The starting design is a 65-residue helical minibinder aimed at a DUF739 family protein from Clostridia.

Target sequence: MDYIFDYSKLKGRTKEQGWTQEAIAERIGISSSAYSTKINNIYEFTQNEIIAIIDCLDIPINEIPAYFFTEKVQKTKQKERTMMNERN

Starting binder: SLSKEEEEELRRLAKKIIKRVKELEKEGPEGREEYRFLRFILEILKEMEPERAYRIAKEIKEVLQ

Structure prediction before any mutation:
Amino acid sequence: MDYIFDYSKLKGRTKEQGWTQEAIAERIGISSSAYSTKINNIYEFTQNEIIAIIDCLDIPINEIPAYFFTEKVQKTKQKERTMMNERN
Amino acid sequence: SLSKEEEEELRRLAKKIIKRVKELEKEGPEGREEYRFLRFILEILKEMEPERAYRIAKEIKEVLQ
């Protein structure tokens, strides 16, 4: 199963710098629909897409993990784990 | 283009990154974010122009410490 990433920081930085999602997709050379599929965890960003985004948003290379590789914490997974432990 | 010294430093940094990736493979979930990041770094260093690769490696050197 593929991992699901939390892109909240990326979305925030994008808005903070005055970009719409459509505008940033165009700047990095992909369609708005392709960008939407990536930000919604349907497909992964490619390495080149990540580099283009950080160049556009002026994100330091060492901050890439916070923007692109932070796993989403899901309350459902945490709740299921607790329920399994309670069966003991 | 890179000087001989810069090329040697890039190779040394790449080896350090590879070593760290191997360590992170053993750590499980706690190391996954750094593992993905360093794997990403290794991949882009192979594809980039030498001067940009060197600048990135130098930034990573500061973070690896």

The binder's second helix lies across a greasy patch formed by the target's Ile50, Ile51, Ile61, Ile64, Pro65 and Phe69, and reaches loop residues such as Tyr3 and Glu71. Its third helix sits alongside, by target Asp55 and Ile61. Every structure and binding outcome here is computed, with nothing measured at the bench. Each mutant is compared with the parent, meaning the best design so far.

## Mutant 1: R32W

Binder Arg32 rests against target Tyr3 and forms a salt bridge with target Glu71. Which way does predicted binding move with R32W?

Result: Sharply downward. Tryptophan still touches Tyr3 but cannot pair with Glu71. Binder Arg36 also lets go of both residues and pairs with target Glu44 instead. Losing both bridges to Glu71 probably explains the drop.

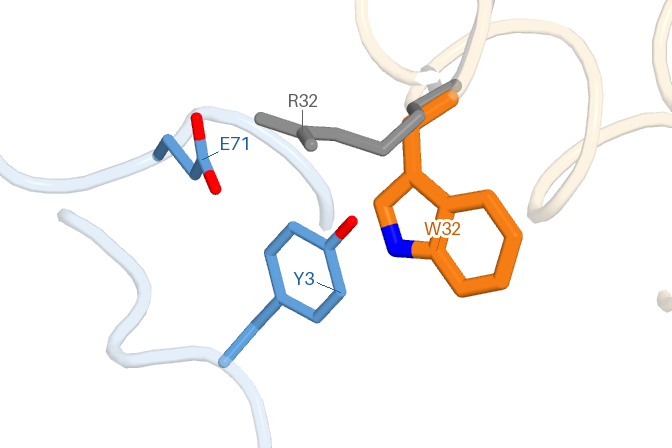
R32W beside target Tyr3 and Glu71, with the old side chain gray, the new one orange and target residues blue. In every panel, a dashed line is a polar contact in that particular model; only those that persist from model to model count as bonds in the text.

## Mutant 2: R32L+I56M

Binder Arg32 meets target Tyr3 and Glu71, while binder Ile56 leans on target Ile61. What is the expected outcome of R32L+I56M?

Result: Likely much weaker binding than the parent's. Met56 keeps the Ile61 contact, joined by binder Ile60. Leu32 touches only Tyr3, and binder Arg36 again loses Tyr3 and Glu71. The echo of R32W points to the missing charge, though I56M may contribute.

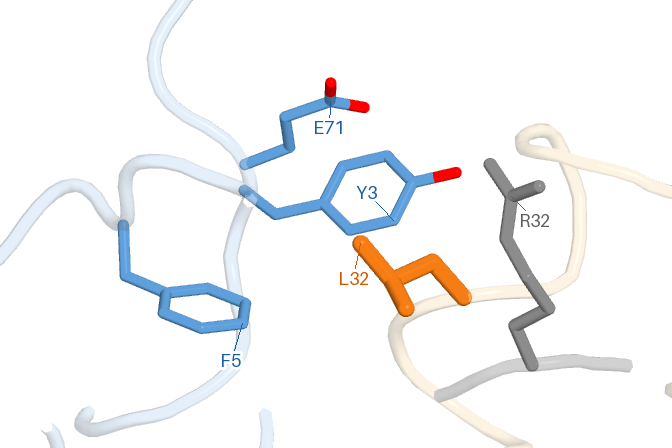
R32L with target Tyr3, Phe5 and Glu71.

## Mutant 3: I56E

Binder Ile56 makes a nonpolar contact with target Ile61. Does predicted binding survive I56E intact?

Result: No, it weakens greatly. Glu56 still reaches Ile61, which gains binder Ile60 as a neighbor and loses binder Glu59. A carboxylate is costly to strip of water, and probably suits this greasy spot poorly.

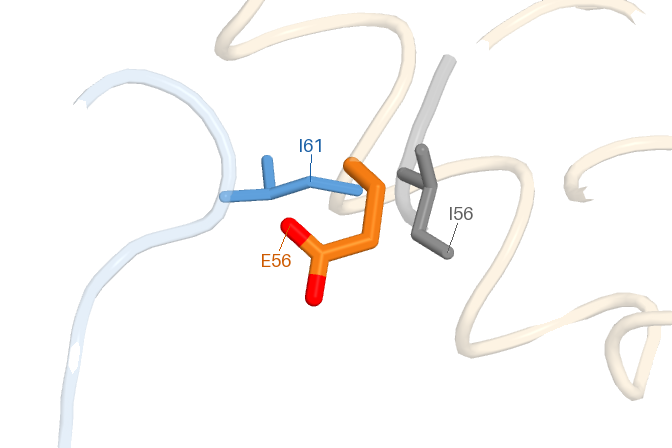
I56E next to target Ile61.

## Mutant 4: R36I+R52E+I56M

Binder Arg36 lies against target Tyr3, Phe5 and Phe69 and pairs with Glu71. Binder Arg52 pairs with target Asp55, and binder Ile56 touches target Ile61. True or false: R36I+R52E+I56M strengthens predicted binding?

Result: False; it gets far weaker. Ile36 keeps the aromatic contacts and Met56 keeps Ile61, but the salt bridges from positions 36 and 52 vanish. Binder Arg32 settles against Glu71, and binder Met48 leaves target Ile51. Lost charge pairing is a plausible cause, though no single change can be blamed.

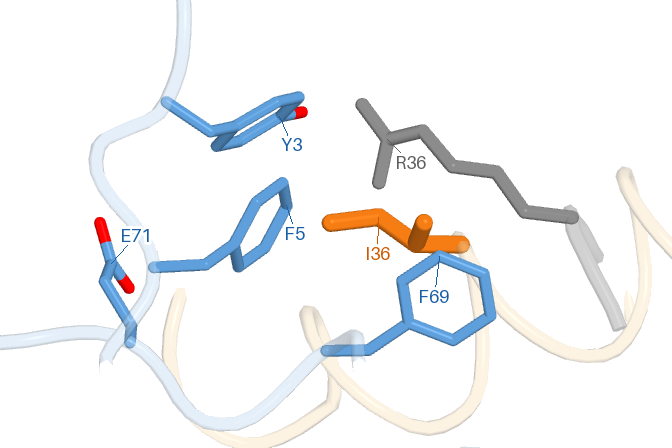
R36I among target Tyr3, Phe5, Phe69 and Glu71.

## Mutant 5: I56L+E59I

Binder Ile56 and Glu59 both touch target Ile61. Where does I56L+E59I take predicted binding?

Result: A long way down. The mutant has no reliable placement on the target, so there are no contacts to explain the loss. Greasy side chains beside an isoleucine sound reasonable, but shape may matter as well.

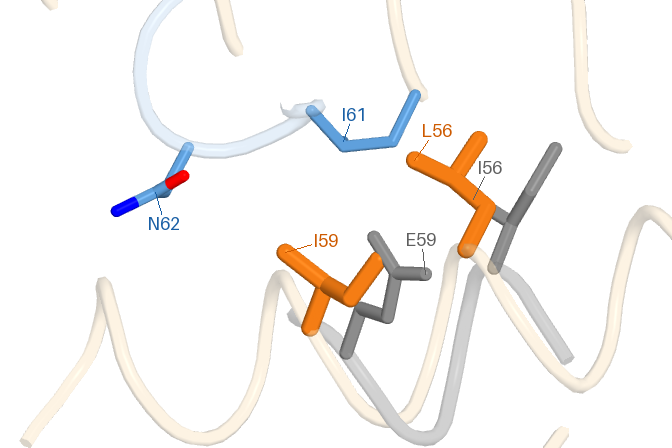
I56L and E59I near target Ile61 and Asn62.

## Mutant 6: R32Y+F40Y

Binder Arg32 meets target Tyr3 and Glu71, and binder Phe40 nestles among target Gln47, Ile50, Ile51, Ile64 and Phe69. How is R32Y+F40Y expected to compare with the parent?

Result: Likely severely impaired, with no dependable binding arrangement. The pair removes a positive charge and brings a hydroxyl to a mostly nonpolar pocket, and either could be responsible.

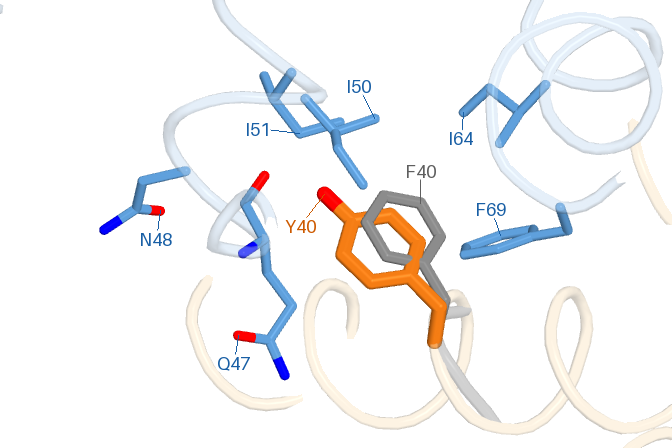
F40Y, laid onto the parent's pose, with target Gln47, Ile50, Ile51, Ile64 and Phe69.

## Mutant 7: F40Y

Here the only change is to binder Phe40, in its pocket around target Ile50, Ile64 and Phe69. Does predicted binding hold up under F40Y?

Result: No, it falls steeply, and the binder's position becomes uncertain. One added hydroxyl is enough, perhaps because the pocket has neither room nor a hydrogen-bond partner for it.

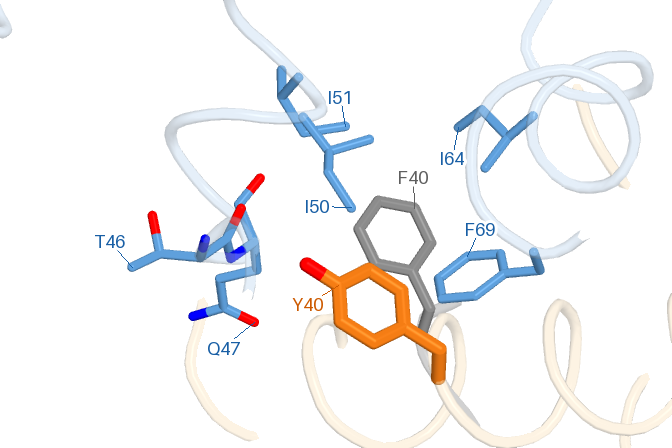
F40Y among target Gln47, Ile50, Ile51, Ile64 and Phe69.

## Mutant 8: F40S+E43Y

Binder Phe40 fills that same pocket, and binder Glu43 touches target Gln47 at its rim. True or false: F40S+E43Y improves predicted binding?

Result: False; it is much worse, and no trustworthy complex emerges. Serine would leave the pocket largely empty, which seems the likeliest cause, although Tyr43 may share the blame.

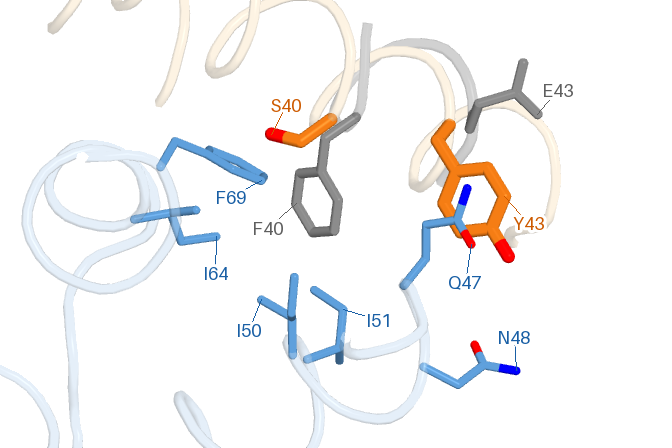
F40S and E43Y, laid onto the parent's pose, with target Gln47, Ile50, Ile51, Ile64 and Phe69.

## Mutant 9: E33Q

Binder Glu33 sits against target Pro65 and Phe69 and hydrogen-bonds to Thr70. In which direction does E33Q shift predicted binding?

Result: Upward, and this mutant becomes the parent. Gln33 keeps those contacts and adds hydrogen bonds to the backbone of Pro65 and Phe69, while binder Glu43 eases away from target Gln47. An amide can donate hydrogen bonds to backbone carbonyls, which a carboxylate cannot, and that likely explains the gain.

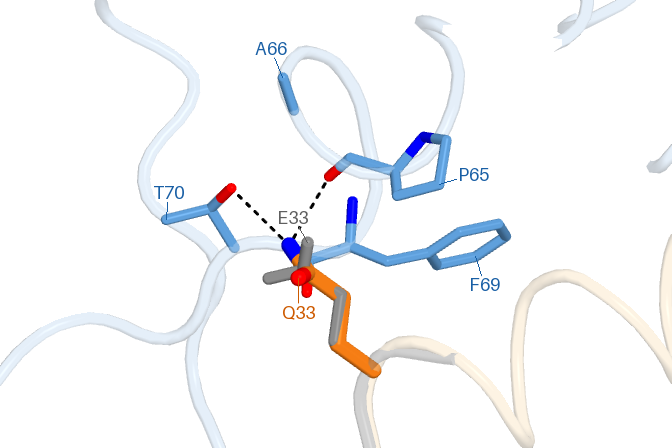
E33Q beside target Pro65, Ala66, Phe69 and Thr70.

## Mutant 10: Q33S+V63H

Binder Gln33 hydrogen-bonds to target Pro65, Phe69 and Thr70, and binder Val63 only grazes target Asn62. What outcome is expected from Q33S+V63H?

Result: Likely far poorer binding. Ser33 holds on to Phe69 and its backbone but loses Pro65 and Thr70. His63 hardly reaches Asn62, and binder Glu43 returns to target Gln47. Serine seems too short to span the loop, though the histidine's share is unknown.

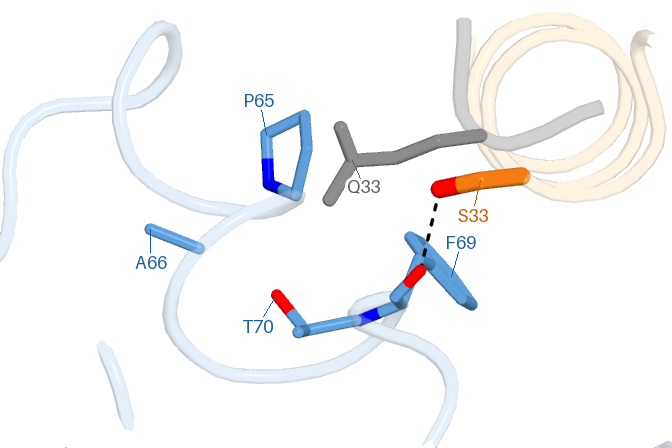
Q33S with target Pro65, Ala66, Phe69 and Thr70.

## Mutant 11: F37V

Binder Phe37 covers target Ile61, Ile64, Pro65 and Phe69. Does predicted binding come through F37V unharmed?

Result: No, it drops heavily, and the binder finds no convincing seat. Valine is nonpolar but probably too small to cover the same surface.

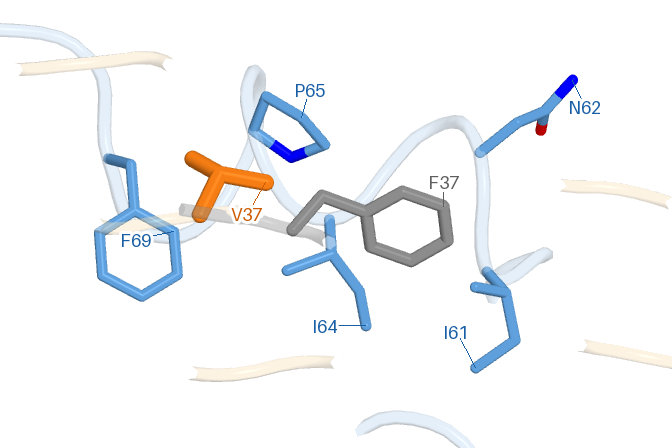
F37V facing target Ile61, Ile64, Pro65 and Phe69.

## Mutant 12: F37Y+E59K

Binder Phe37 and Glu59 both contact target Ile61, with the ring extending to Ile64, Pro65 and Phe69. True or false: F37Y+E59K tightens predicted binding?

Result: False; it is far weaker, and the modelled placement is unreliable. The hydroxyl may be unwelcome on this greasy surface, but its effect cannot be separated from the charge reversal.

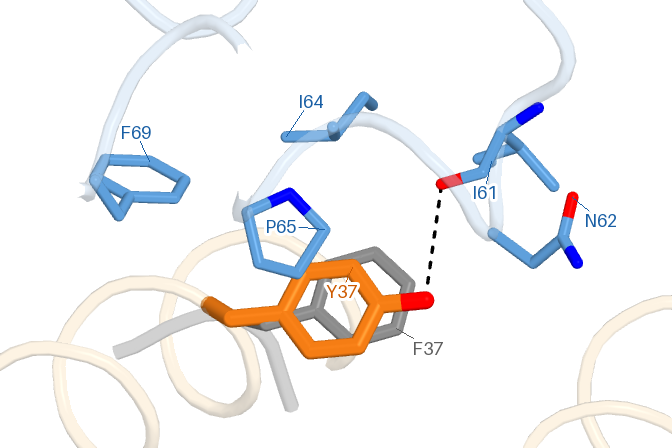
F37Y against target Ile61, Ile64, Pro65 and Phe69.

## Mutant 13: F37I+E43S+I56Y

Binder Phe37 and Ile56 flank target Ile61, and binder Glu43 just brushes target Gln47. Which way does predicted binding go with F37I+E43S+I56Y?

Result: Steeply downward, with no settled complex to inspect. As with valine, losing the ring at position 37 could be enough, though the other changes cloud that reading.

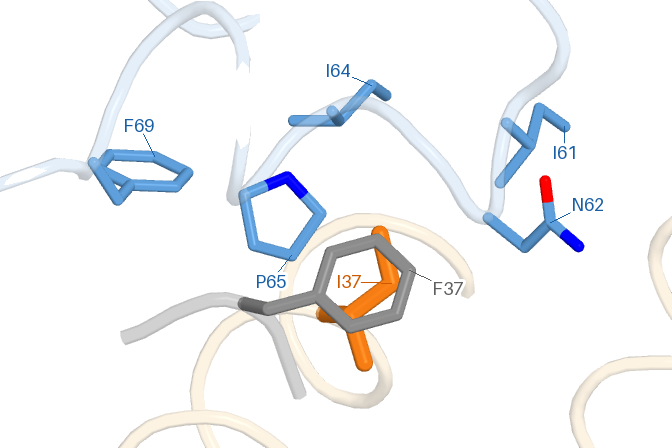
F37I near target Ile61, Ile64, Pro65 and Phe69.

## Mutant 14: F40Y

In the parent carrying Gln33, binder Phe40 still sits among target Gln47, Ile50, Ile51, Ile64 and Phe69. What is expected of F40Y in this setting?

Result: Likely much weaker binding, again without a credible placement. The extra hydrogen bonds from Gln33 apparently cannot offset a poor fit in this pocket.

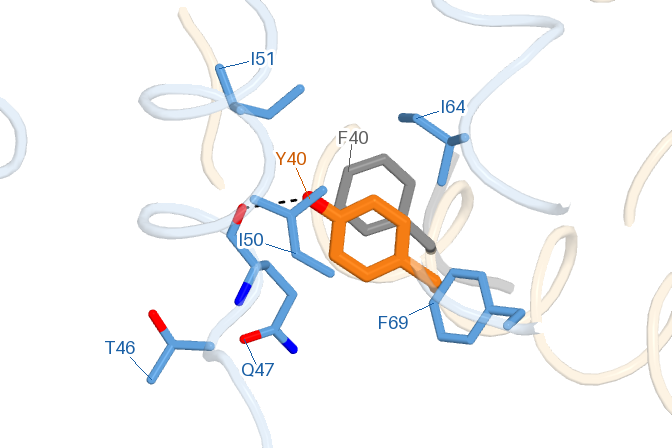
F40Y surrounded by target Gln47, Ile50, Ile51, Ile64 and Phe69.

## Mutant 15: A14T+V63M

Binder Ala14, in the first helix, has no lasting contact with the target, and binder Val63 skims target Asn62. Does predicted binding survive A14T+V63M?

Result: Yes, and it improves, making this the new parent. Met63 now lies against Asn62, while Thr14 stays out of the interface. Methionine's long, flexible side chain plausibly closes a gap, but neither change is tested alone.

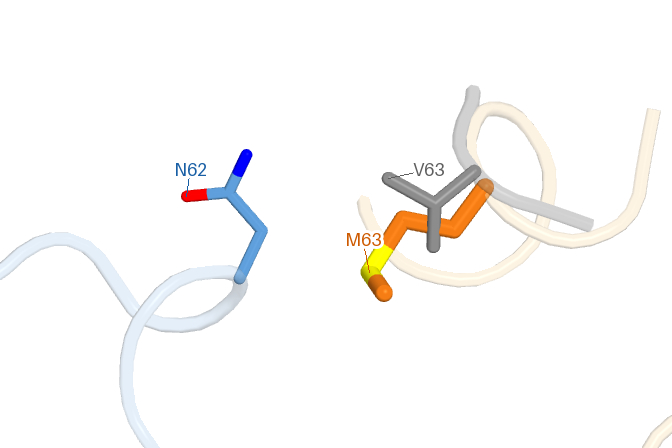
V63M beside target Asn62.

## Mutant 16: E43S

In this parent, binder Glu43 rests against target Gln47. True or false: E43S strengthens predicted binding?

Result: False; it is essentially unchanged, so the parent stays. Ser43 keeps the contact and adds a hydrogen bond to Gln47. At the rim, such a bond may do little more than replace one with water.

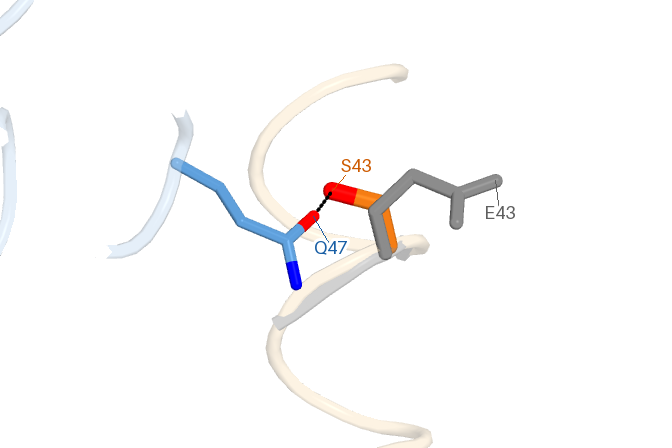
E43S next to target Gln47.

## Mutant 17: L13I+E43S+L45T

Binder Glu43 touches target Gln47, while binder Leu13 and Leu45 make no regular contact with the target. Where does predicted binding move with L13I+E43S+L45T?

Result: Upward, and all three changes are kept. Ser43 hydrogen-bonds to Gln47, Ile13 and Thr45 stay off the target, and binder Phe40 and Met48 lose touch with target Ile51. The contacts do not explain the gain. Since E43S alone is neutral, one or both of the other changes probably matter, perhaps by adjusting how the binder's helices sit together.

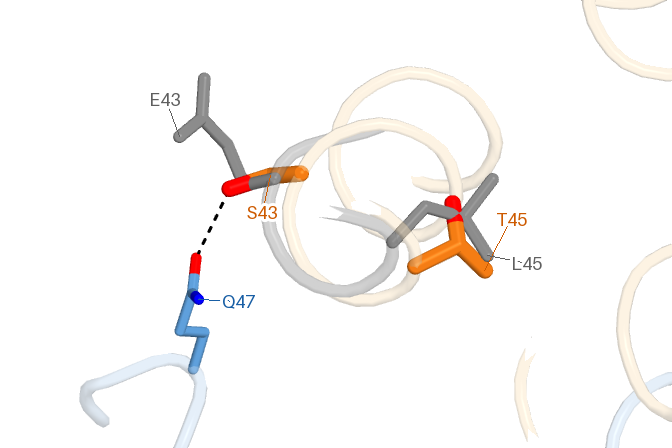
E43S and L45T, with target Gln47.

## What this target wants

The best design carries L13I+A14T+E33Q+E43S+L45T+V63M. It is predicted to bind far better than the starting design, with a confidently modelled interface.

Final binder: SLSKEEEEELRRITKKIIKRVKELEKEGPEGRQEYRFLRFILSITKEMEPERAYRIAKEIKEMLQ

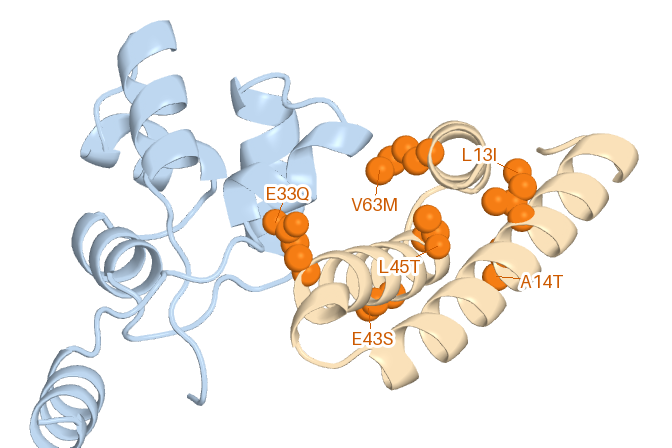
The whole final complex, with the target pale blue, the binder pale orange and side chains that differ from the start as orange spheres.

The predictions favor phenylalanine at binder positions 37 and 40, covering the target's greasy patch around Ile50, Ile61, Ile64 and Phe69. Every mutant with a smaller side chain or a tyrosine at either position fares much worse. Beside them, binder Ile44 meets target Ile51, and binder Ile56 meets target Ile61, where swapping in glutamate is costly.

Around that core, the predictions favor keeping binder Arg32 and Arg36 paired with target Glu71, and binder Arg52 with target Asp55, although the evidence for the latter two arginines comes from a combined mutant. Binder position 33 does best with glutamine, a hydrogen-bond donor long enough to reach the backbone of both target Pro65 and Phe69.

The edges are less certain. Binder position 43 accepts glutamate or serine, and methionine at 63 comes with a predicted gain, as do changes away from the interface. The main things to avoid are shrinking the two rings or adding hydroxyls to them, placing an acid at position 56, and trading the arginines' charge for nonpolar bulk.